Scientist: The target is the addiction module toxin RelE from the Microgenomates group, or possibly one domain of it: MDLILSEDAEKDFLCLPKSQQAKVRKKFLALRDDPMSGKKLSGELSGYYSFRAWPYRVIYQINQTGKRIEVSAISHRQGAYK

The starting binder is a nanobody: QVQLVESGGGVVQTGDSLMLSCTVSGHTSSIRNIGWFRQTPRKQREFVAAIWTSDDYTIYGNSVKGRFTVSRDNAKNMVYLRMNSLKPEDTAVYFCAVAERILVGTLSESLYDYWGQGTQVTVSS

Predicted starting complex, target first:
């Protein structure tokens, strides 16, 4: 299954340090082979999945019609609370 | 607007090596992936290889993995495809293409935004 980033997720990714980009990319590649491996989210984020690439959290959807994984956001868990 | 021009194609023998070049010009700052595809007359375009512009990470199609190498010269806006151990089944028109989005291991040509006109590679028995 192909994996693409939204415009916002692309900005998030390119702002990561290079070492973190490499780590997150490795997780993206693994996710292509097992799209359902992330945590299924509920409530207001129903229809979304997440996975962790410490210290980051990645939010994505599975577009079954387009046969794509669509990454919506990459955010730093700890930086958001300061 | 991005413009792509392939070069380096030709006729070679089985087992030979060949290097293709792609010159990328125009508004290059938004390019995220540069890929190589190939086309035979009776098939849709086949993904060959791609490189990410952010860190030069490379991805290869299964049929060429271990034989082909994609690389980039950022200063010259050039992308190369070194093809080793060529086989008759590698005969095709080779295209370079760019995507203005990050694509992770994409084999789908529909996600690429700009295309070159192609260069012919013919591998004789």
């Amino acid at each position: 299954m192909d994996l693409i980033l939204s415009e916002d997720a692309e900005k998030d990714f390119l702002c990561l340090p290079k070492s973190q980009q490499a780590k997150v990319r490795k997780k993206f590649l693994a996710l292509r082979d097992d799209p359902m491996s992330g945590k299924k989210l509920s409530g207001e984020l129903s229809g979304y999945y997440s996975f962790r690439a410490w210290p980051y959290r990645v939010i994505y959807q599975i577009n079954q019609t387009g046969k794509r994984i669509e990454v919506s956001a990459i955010s730093h868990r700890q930086g958001a609370y300061k | 607007q991005v413009q792509l021009v392939e070069s380096g194609g030709g006729v070679v023998q089985t087992g030979d090596s060949l290097m293709l070049s792609c010159t990328v010009s125009g508004h290059t700052s938004s390019i995220r992936n540069i890929g190589w595809f190939r086309q035979t007359p009776r098939k849709q375009r086949e993904f060959v290889a791609a490189i990410w512009t952010s860190d030069d990470y490379t991805i290869y199609g299964n049929s060429v993995k271990g034989r082909f190498t994609v690389s980039r010269d950022n200063a010259k806006n050039m992308v190369y495809l070194r093809m080793n151990s060529l086989k008759p089944e590698d005969t095709a028109v080779y295209f370079c293409a760019v995507a203005e989005r990050i694509l992770v291991g994409t084999l789908s040509e529909s996600l690429y935004d700009y295309w070159g006109q192609g260069t012919q590679v013919t591998v004789s028995s």

How does it sit on the target?

Colleague: Every structure and effect on binding here is computed by a predictive model, not measured. Numbering runs sequentially along each chain and follows no antibody scheme.

The binder's CDR3 lies along the target strand from Asp2 to Leu5. Its Val104 pairs backbones with target Leu3 and nestles against Leu3, Phe28 and Leu29, while its Ile102 rests on target Leu5, Glu10, Phe13 and Leu14. CDR2 faces the target's helices, with Trp52 against target Phe13 and Arg25. Salt bridges join binder Asp55 to target Arg25, and binder Arg32 to target Glu10.

Scientist: So if I introduce S54G, E100Y and G105D together, does binding go down?

Colleague: Yes, it is predicted to drop, so the starting design remains the incumbent, our best so far. There, binder Ser54 and Gly105 make backbone hydrogen bonds with target Lys18 and Arg32, respectively, and binder Glu100 grazes target Glu10. The variant cannot be placed reliably, and no single mutation can be blamed.

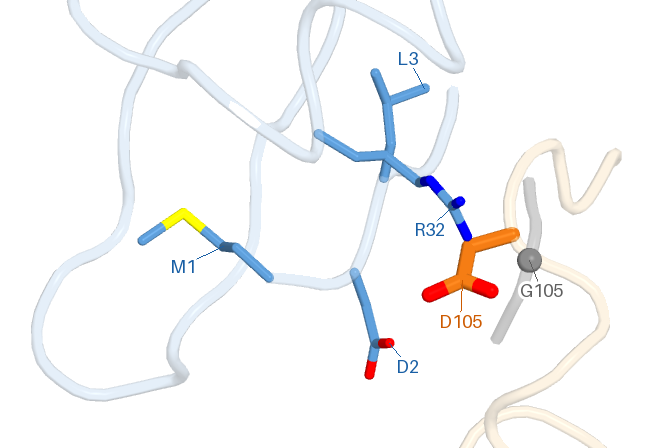
G105D is shown near target Met1, Asp2, Leu3 and Arg32, with the old side chain gray, the new one orange and target residues blue. Dashes in these pictures mark polar contacts in a single prediction; the discussion ignores those that don't recur across predictions.

Scientist: Would you expect R101L to destabilise the complex?

Colleague: Yes, the complex is predicted to be less stable, so Arg101 stays. This CDR3 arginine donates a hydrogen bond to the backbone of target Leu5. A leucine side chain cannot do that, which may explain the loss, though the variant's position is too uncertain to tell.

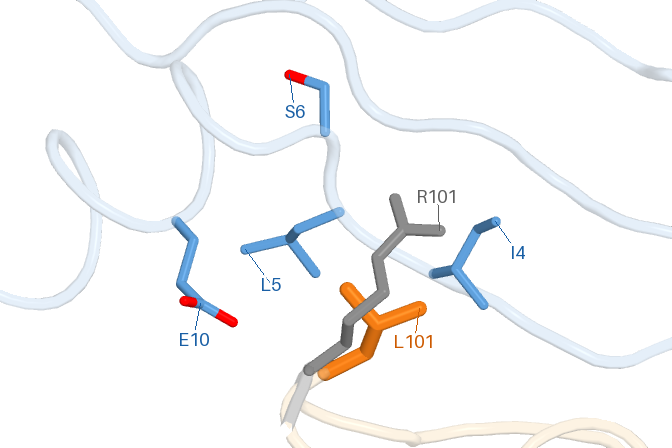
R101L is laid onto the earlier design's pose, beside target Ile4, Leu5, Ser6 and Glu10.

Scientist: Is the G105W variant going to bind the target worse?

Colleague: No, about equally in the prediction, and the incumbent stands. Binder Gly105's backbone hydrogen bond to target Arg32 gives way to a tryptophan that leans on that arginine and pairs backbones with target Leu3. The gains and losses may simply cancel.

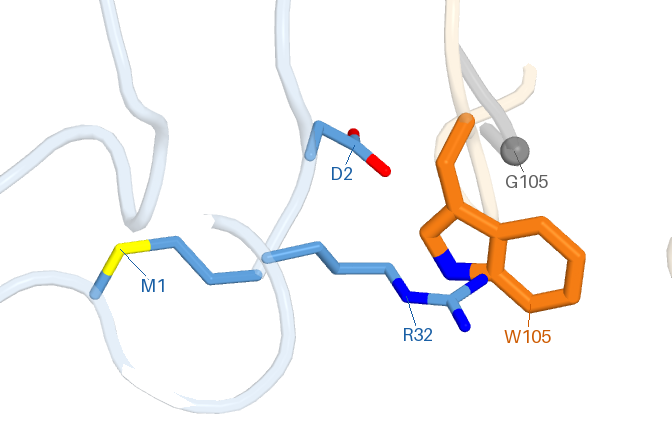
G105W is shown with target Met1, Asp2 and Arg32.

Scientist: Does combining L103I, G105F and T106G cost us anything in binding?

Colleague: No, it gains predicted binding, and all three CDR3 mutations carry forward. Binder Ile103 settles against target Ile4, where leucine only brushes the strand. Phe105 pairs backbones with target Leu3 and spreads over target Met1, Asp2, Leu3, Leu29 and Arg32. Gly106 gives up most of threonine's contact with target Asp2.

Elsewhere, binder Ile102 gains a backbone pairing with target Leu5, and binder Ser108 a hydrogen bond to target Asp2. The loop seems to fit the strand more closely, but this variant cannot apportion the credit.

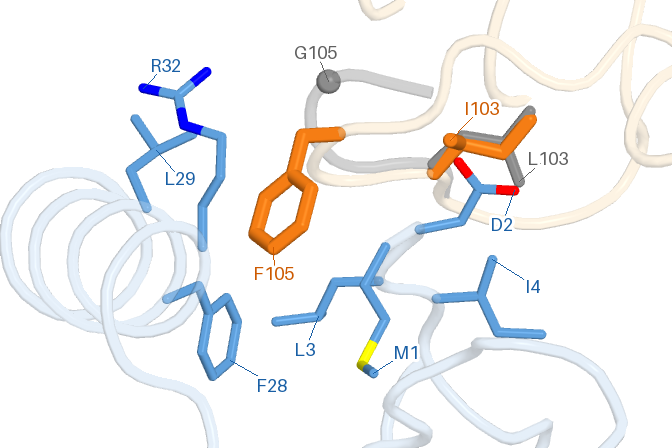
G105F and L103I are shown among target Met1, Asp2, Leu3, Ile4, Phe28, Leu29 and Arg32.

Scientist: How does S54F fare against the incumbent?

Colleague: It fares better in the prediction and is kept. This CDR2 position trades its backbone hydrogen bond with target Lys18 for contact with target Phe13 and Leu14, while binder Arg32 comes off that leucine. Covering a hydrophobic patch of helix with an aromatic ring is plausibly worth more than the polar contact.

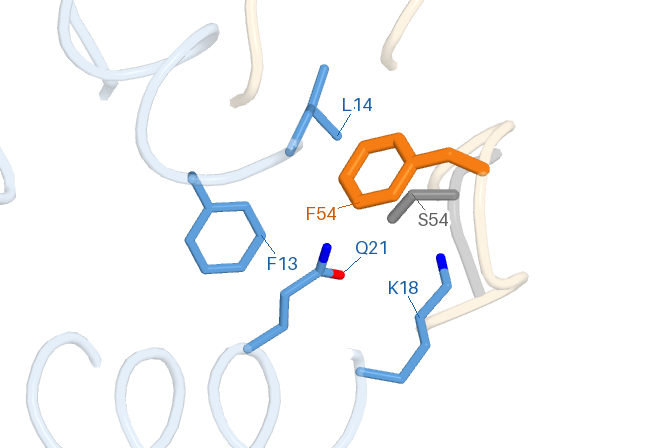
S54F is shown beside target Phe13, Leu14, Lys18 and Gln21.

Scientist: If I introduce Y57F, does binding go down?

Colleague: No, predicted binding holds steady, so the incumbent keeps Tyr57. That CDR2 tyrosine now rests on target Arg25, and phenylalanine touches both Arg25 and Leu29. Neither the hydroxyl nor the added contact appears to matter much.

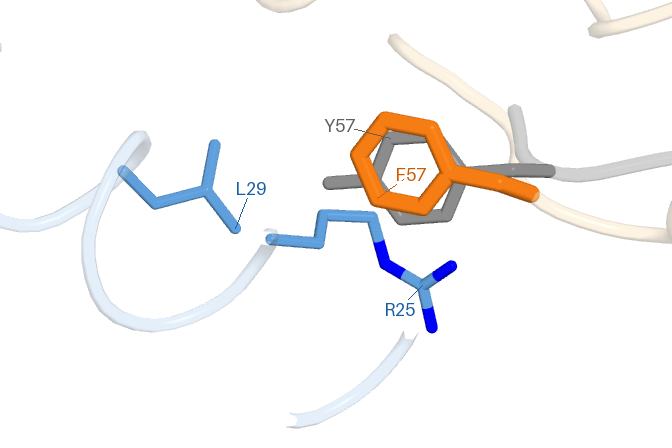
Y57F is shown with target Arg25 and Leu29.

Scientist: Would you expect V104T to destabilise the complex?

Colleague: Yes, the predicted destabilisation is large, and Val104 stays. Threonine loses valine's backbone pairing with target Leu3 and its seat among Leu3, Phe28 and Leu29, merely skimming Leu3 and Ile4. The loop rearranges too: backbone pairing with target Leu5 passes from binder Ile102 to Ile103, as does contact with target Glu10. Threonine is about valine's size, so the likely trouble is a hydroxyl in a hydrophobic pocket.

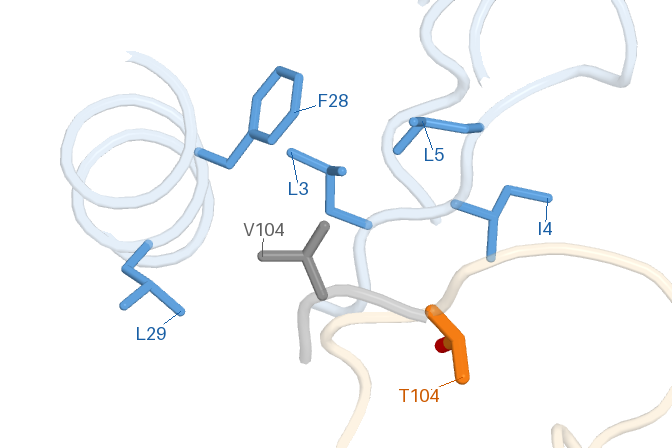
V104T is shown among target Leu3, Ile4, Leu5, Phe28 and Leu29.

Scientist: Is the G106T variant going to bind worse?

Colleague: Yes, far worse by prediction, so Gly106 is retained. Glycine hardly meets target Asp2. The restored threonine forms a hydrogen bond with it, but binder Ser108 loses its own bond to that aspartate. The exchange hardly explains so large a drop; perhaps the loop now needs a backbone shape that glycine adopts most easily.

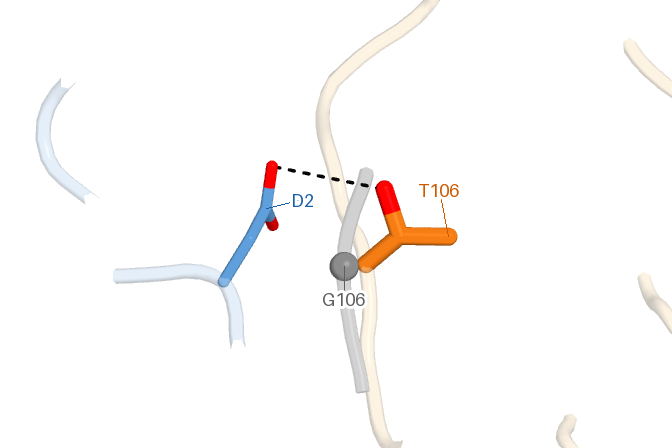
G106T is shown next to target Asp2.

Scientist: Does G106I cost us anything?

Colleague: Yes, a great deal of predicted binding is lost, and the incumbent stands. Glycine sits lightly by target Asp2, whereas the isoleucine variant has no dependable placement. With both polar and nonpolar branched side chains failing here, I suspect bulk or backbone restriction.

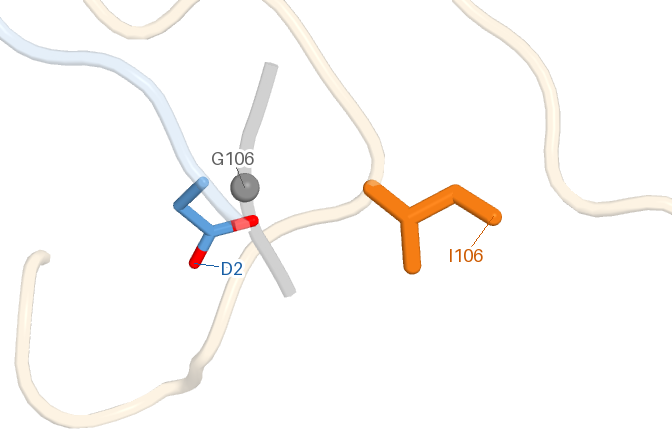
G106I is shown next to target Asp2.

Scientist: Briefly, how does Y57W compare with the incumbent?

Colleague: It is predicted to fare better and becomes the incumbent. Binder Trp57 keeps tyrosine's contact with target Arg25 and adds target Leu29. Phenylalanine reaches the same pair without benefit, so the gain may come from the broader indole ring covering them more fully.

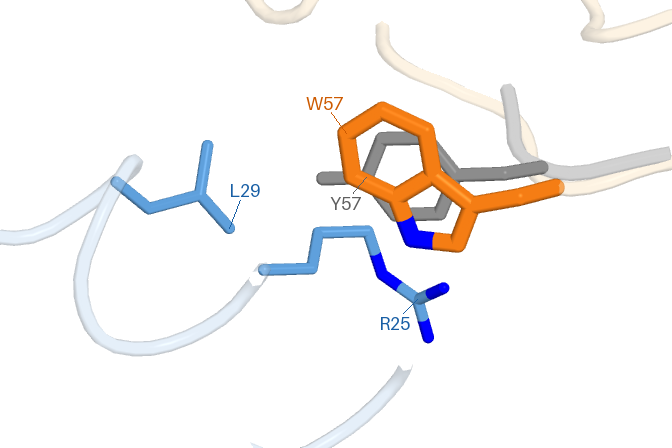
Y57W is shown with target Arg25 and Leu29.

Scientist: So if I introduce I103W, does binding go down?

Colleague: Yes, predicted binding drops steeply, and Ile103 stays. Either side chain lies against target Ile4, but the neighbours shift. Binder Ile102 loses its backbone hydrogen bond to target Glu10, Val104 loses target Leu29, and Phe105 exchanges target Met1 for Phe28. Although binder Arg32 gains packing against target Glu10, the bulky ring seems to unsettle CDR3.

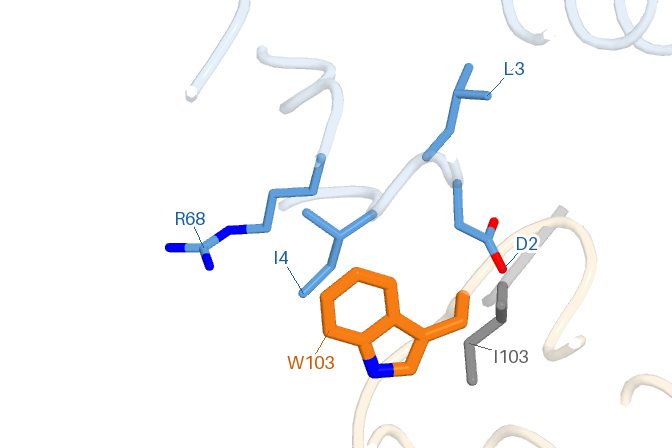
I103W is shown near target Asp2, Leu3, Ile4 and Arg68.

Scientist: Would you expect F54Y, V104T and S108N together to destabilise the complex?

Colleague: Yes, severely, according to the prediction, and none is kept. In the incumbent, Phe54 covers target Phe13 and Leu14, Val104 fills its pocket, and Ser108 bonds to target Asp2. No trustworthy arrangement emerges for the variant. V104T is very damaging alone and could suffice, but that does not clear the other two.

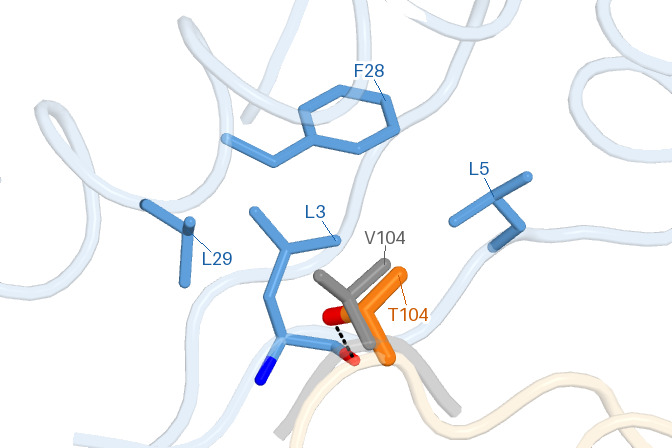
V104T is shown among target Leu3, Leu5, Phe28 and Leu29.

Scientist: Is the V104I variant going to bind worse?

Colleague: Yes, it is modelled as far worse, so valine remains. Binder Ile104 preserves the backbone pairing with target Leu3 and still touches Leu3 and Phe28, but meets target Leu5 in place of Leu29. That modest change does not readily explain the size of the loss. Taken with threonine, it suggests a pocket selective for shape as well as hydrophobicity.

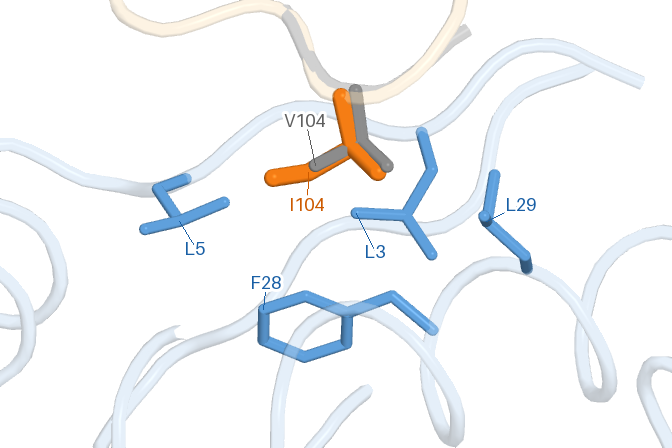
V104I is shown among target Leu3, Leu5, Phe28 and Leu29.

Scientist: Does L107H cost us anything in binding?

Colleague: No, it is predicted to gain binding, and His107 carries forward. Like leucine, this CDR3 histidine makes a backbone hydrogen bond to target Asp2, and now binder Ser108 adds a backbone bond there too. The benefit may be indirect, with the more polar residue helping the loop settle around the aspartate.

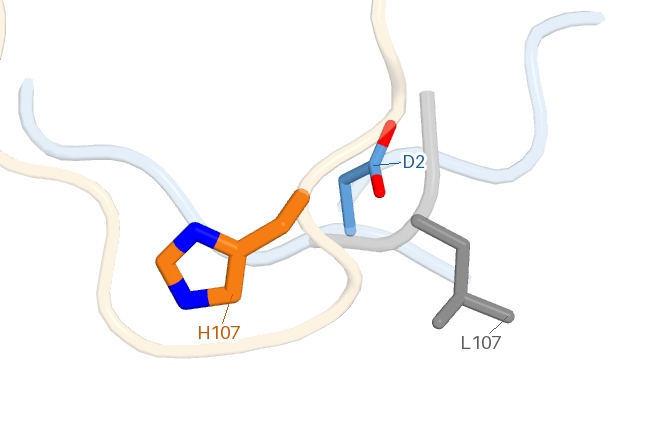
L107H is shown beside target Asp2.

Scientist: How does F54Y alone fare against the incumbent?

Colleague: It fares worse in the prediction, so Phe54 stays. Both rings lie on target Phe13 and Leu14, but with tyrosine, binder Ile102 loses target Leu14 while binder Phe105 picks up target Leu31. The hydroxyl may suit this hydrophobic patch poorly and nudge the surrounding packing.

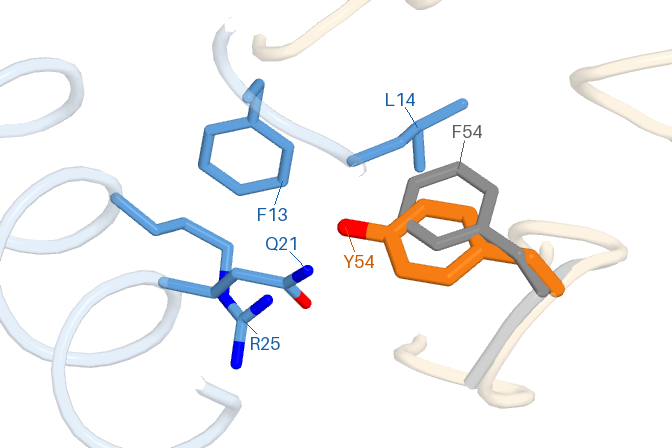
F54Y is shown with target Phe13, Leu14, Gln21 and Arg25.

Scientist: If I introduce D56G, G106T and H107L, does binding go down?

Colleague: Yes, predicted binding falls sharply, and the incumbent is unchanged. Binder position 56 in CDR2 has no consistent target contact either way, and position 107 keeps its backbone bond to target Asp2. Thr106 presses on that aspartate and bonds to it, yet binder Phe105 loses target Met1 and Asp2, and binder Ile102 loses its backbone bond to target Glu10. This fits the earlier preferences for Gly106 and His107, though the effects cannot be separated here.

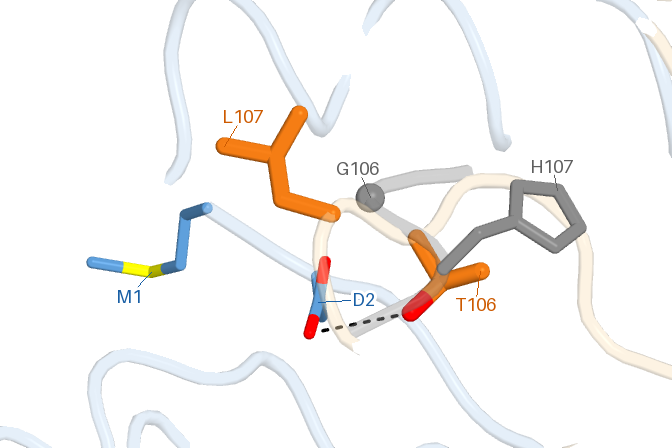
G106T and H107L are shown near target Met1 and Asp2.

Scientist: Which design comes out best overall?

Colleague: The one carrying S54F, Y57W, L103I, G105F, T106G and L107H. Its interface is confidently modelled, and it is predicted to bind far better than the start. Its sequence is: QVQLVESGGGVVQTGDSLMLSCTVSGHTSSIRNIGWFRQTPRKQREFVAAIWTFDDWTIYGNSVKGRFTVSRDNAKNMVYLRMNSLKPEDTAVYFCAVAERIIVFGHSESLYDYWGQGTQVTVSS

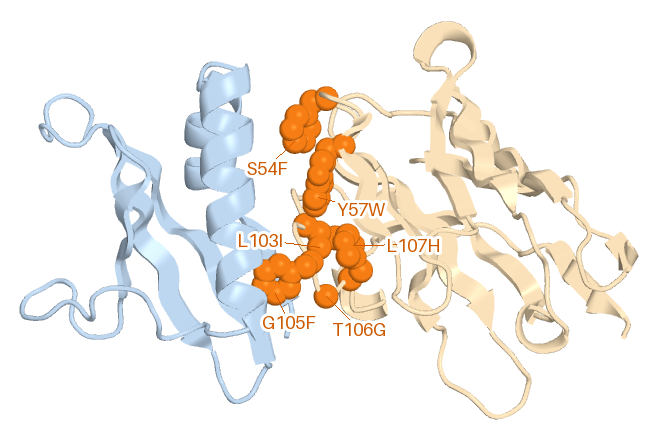
The whole final complex is shown with the target pale blue, the binder pale orange and side chains that differ from the start as orange spheres.

Scientist: What does this target want from a binder?

Colleague: The predictions favour a CDR3 that pairs backbones with target Leu3 and Leu5, anchored by hydrophobic side chains. On the binder, that means Ile102, a compact Ile103, Val104 in the pocket and Phe105 beside it, though Ile103 and Phe105 show their benefit only as part of a group. Binder Arg101 supplies polar contacts to target Leu5 and Glu10, while Gly106, His107 and Ser108 fit the loop around target Asp2.

In CDR2, they favour aromatic cover for the helices: Phe54 on target Phe13 and Leu14, and Trp57 on target Arg25 and Leu29, alongside the binder's unchanged Trp52 and Asp55.

They argue against leucine at binder position 101, tryptophan at 103, threonine or isoleucine at 104 and 106, and tyrosine at 54. Even a conservative mutation can be costly, and a new contact needs weighing against what its neighbours lose.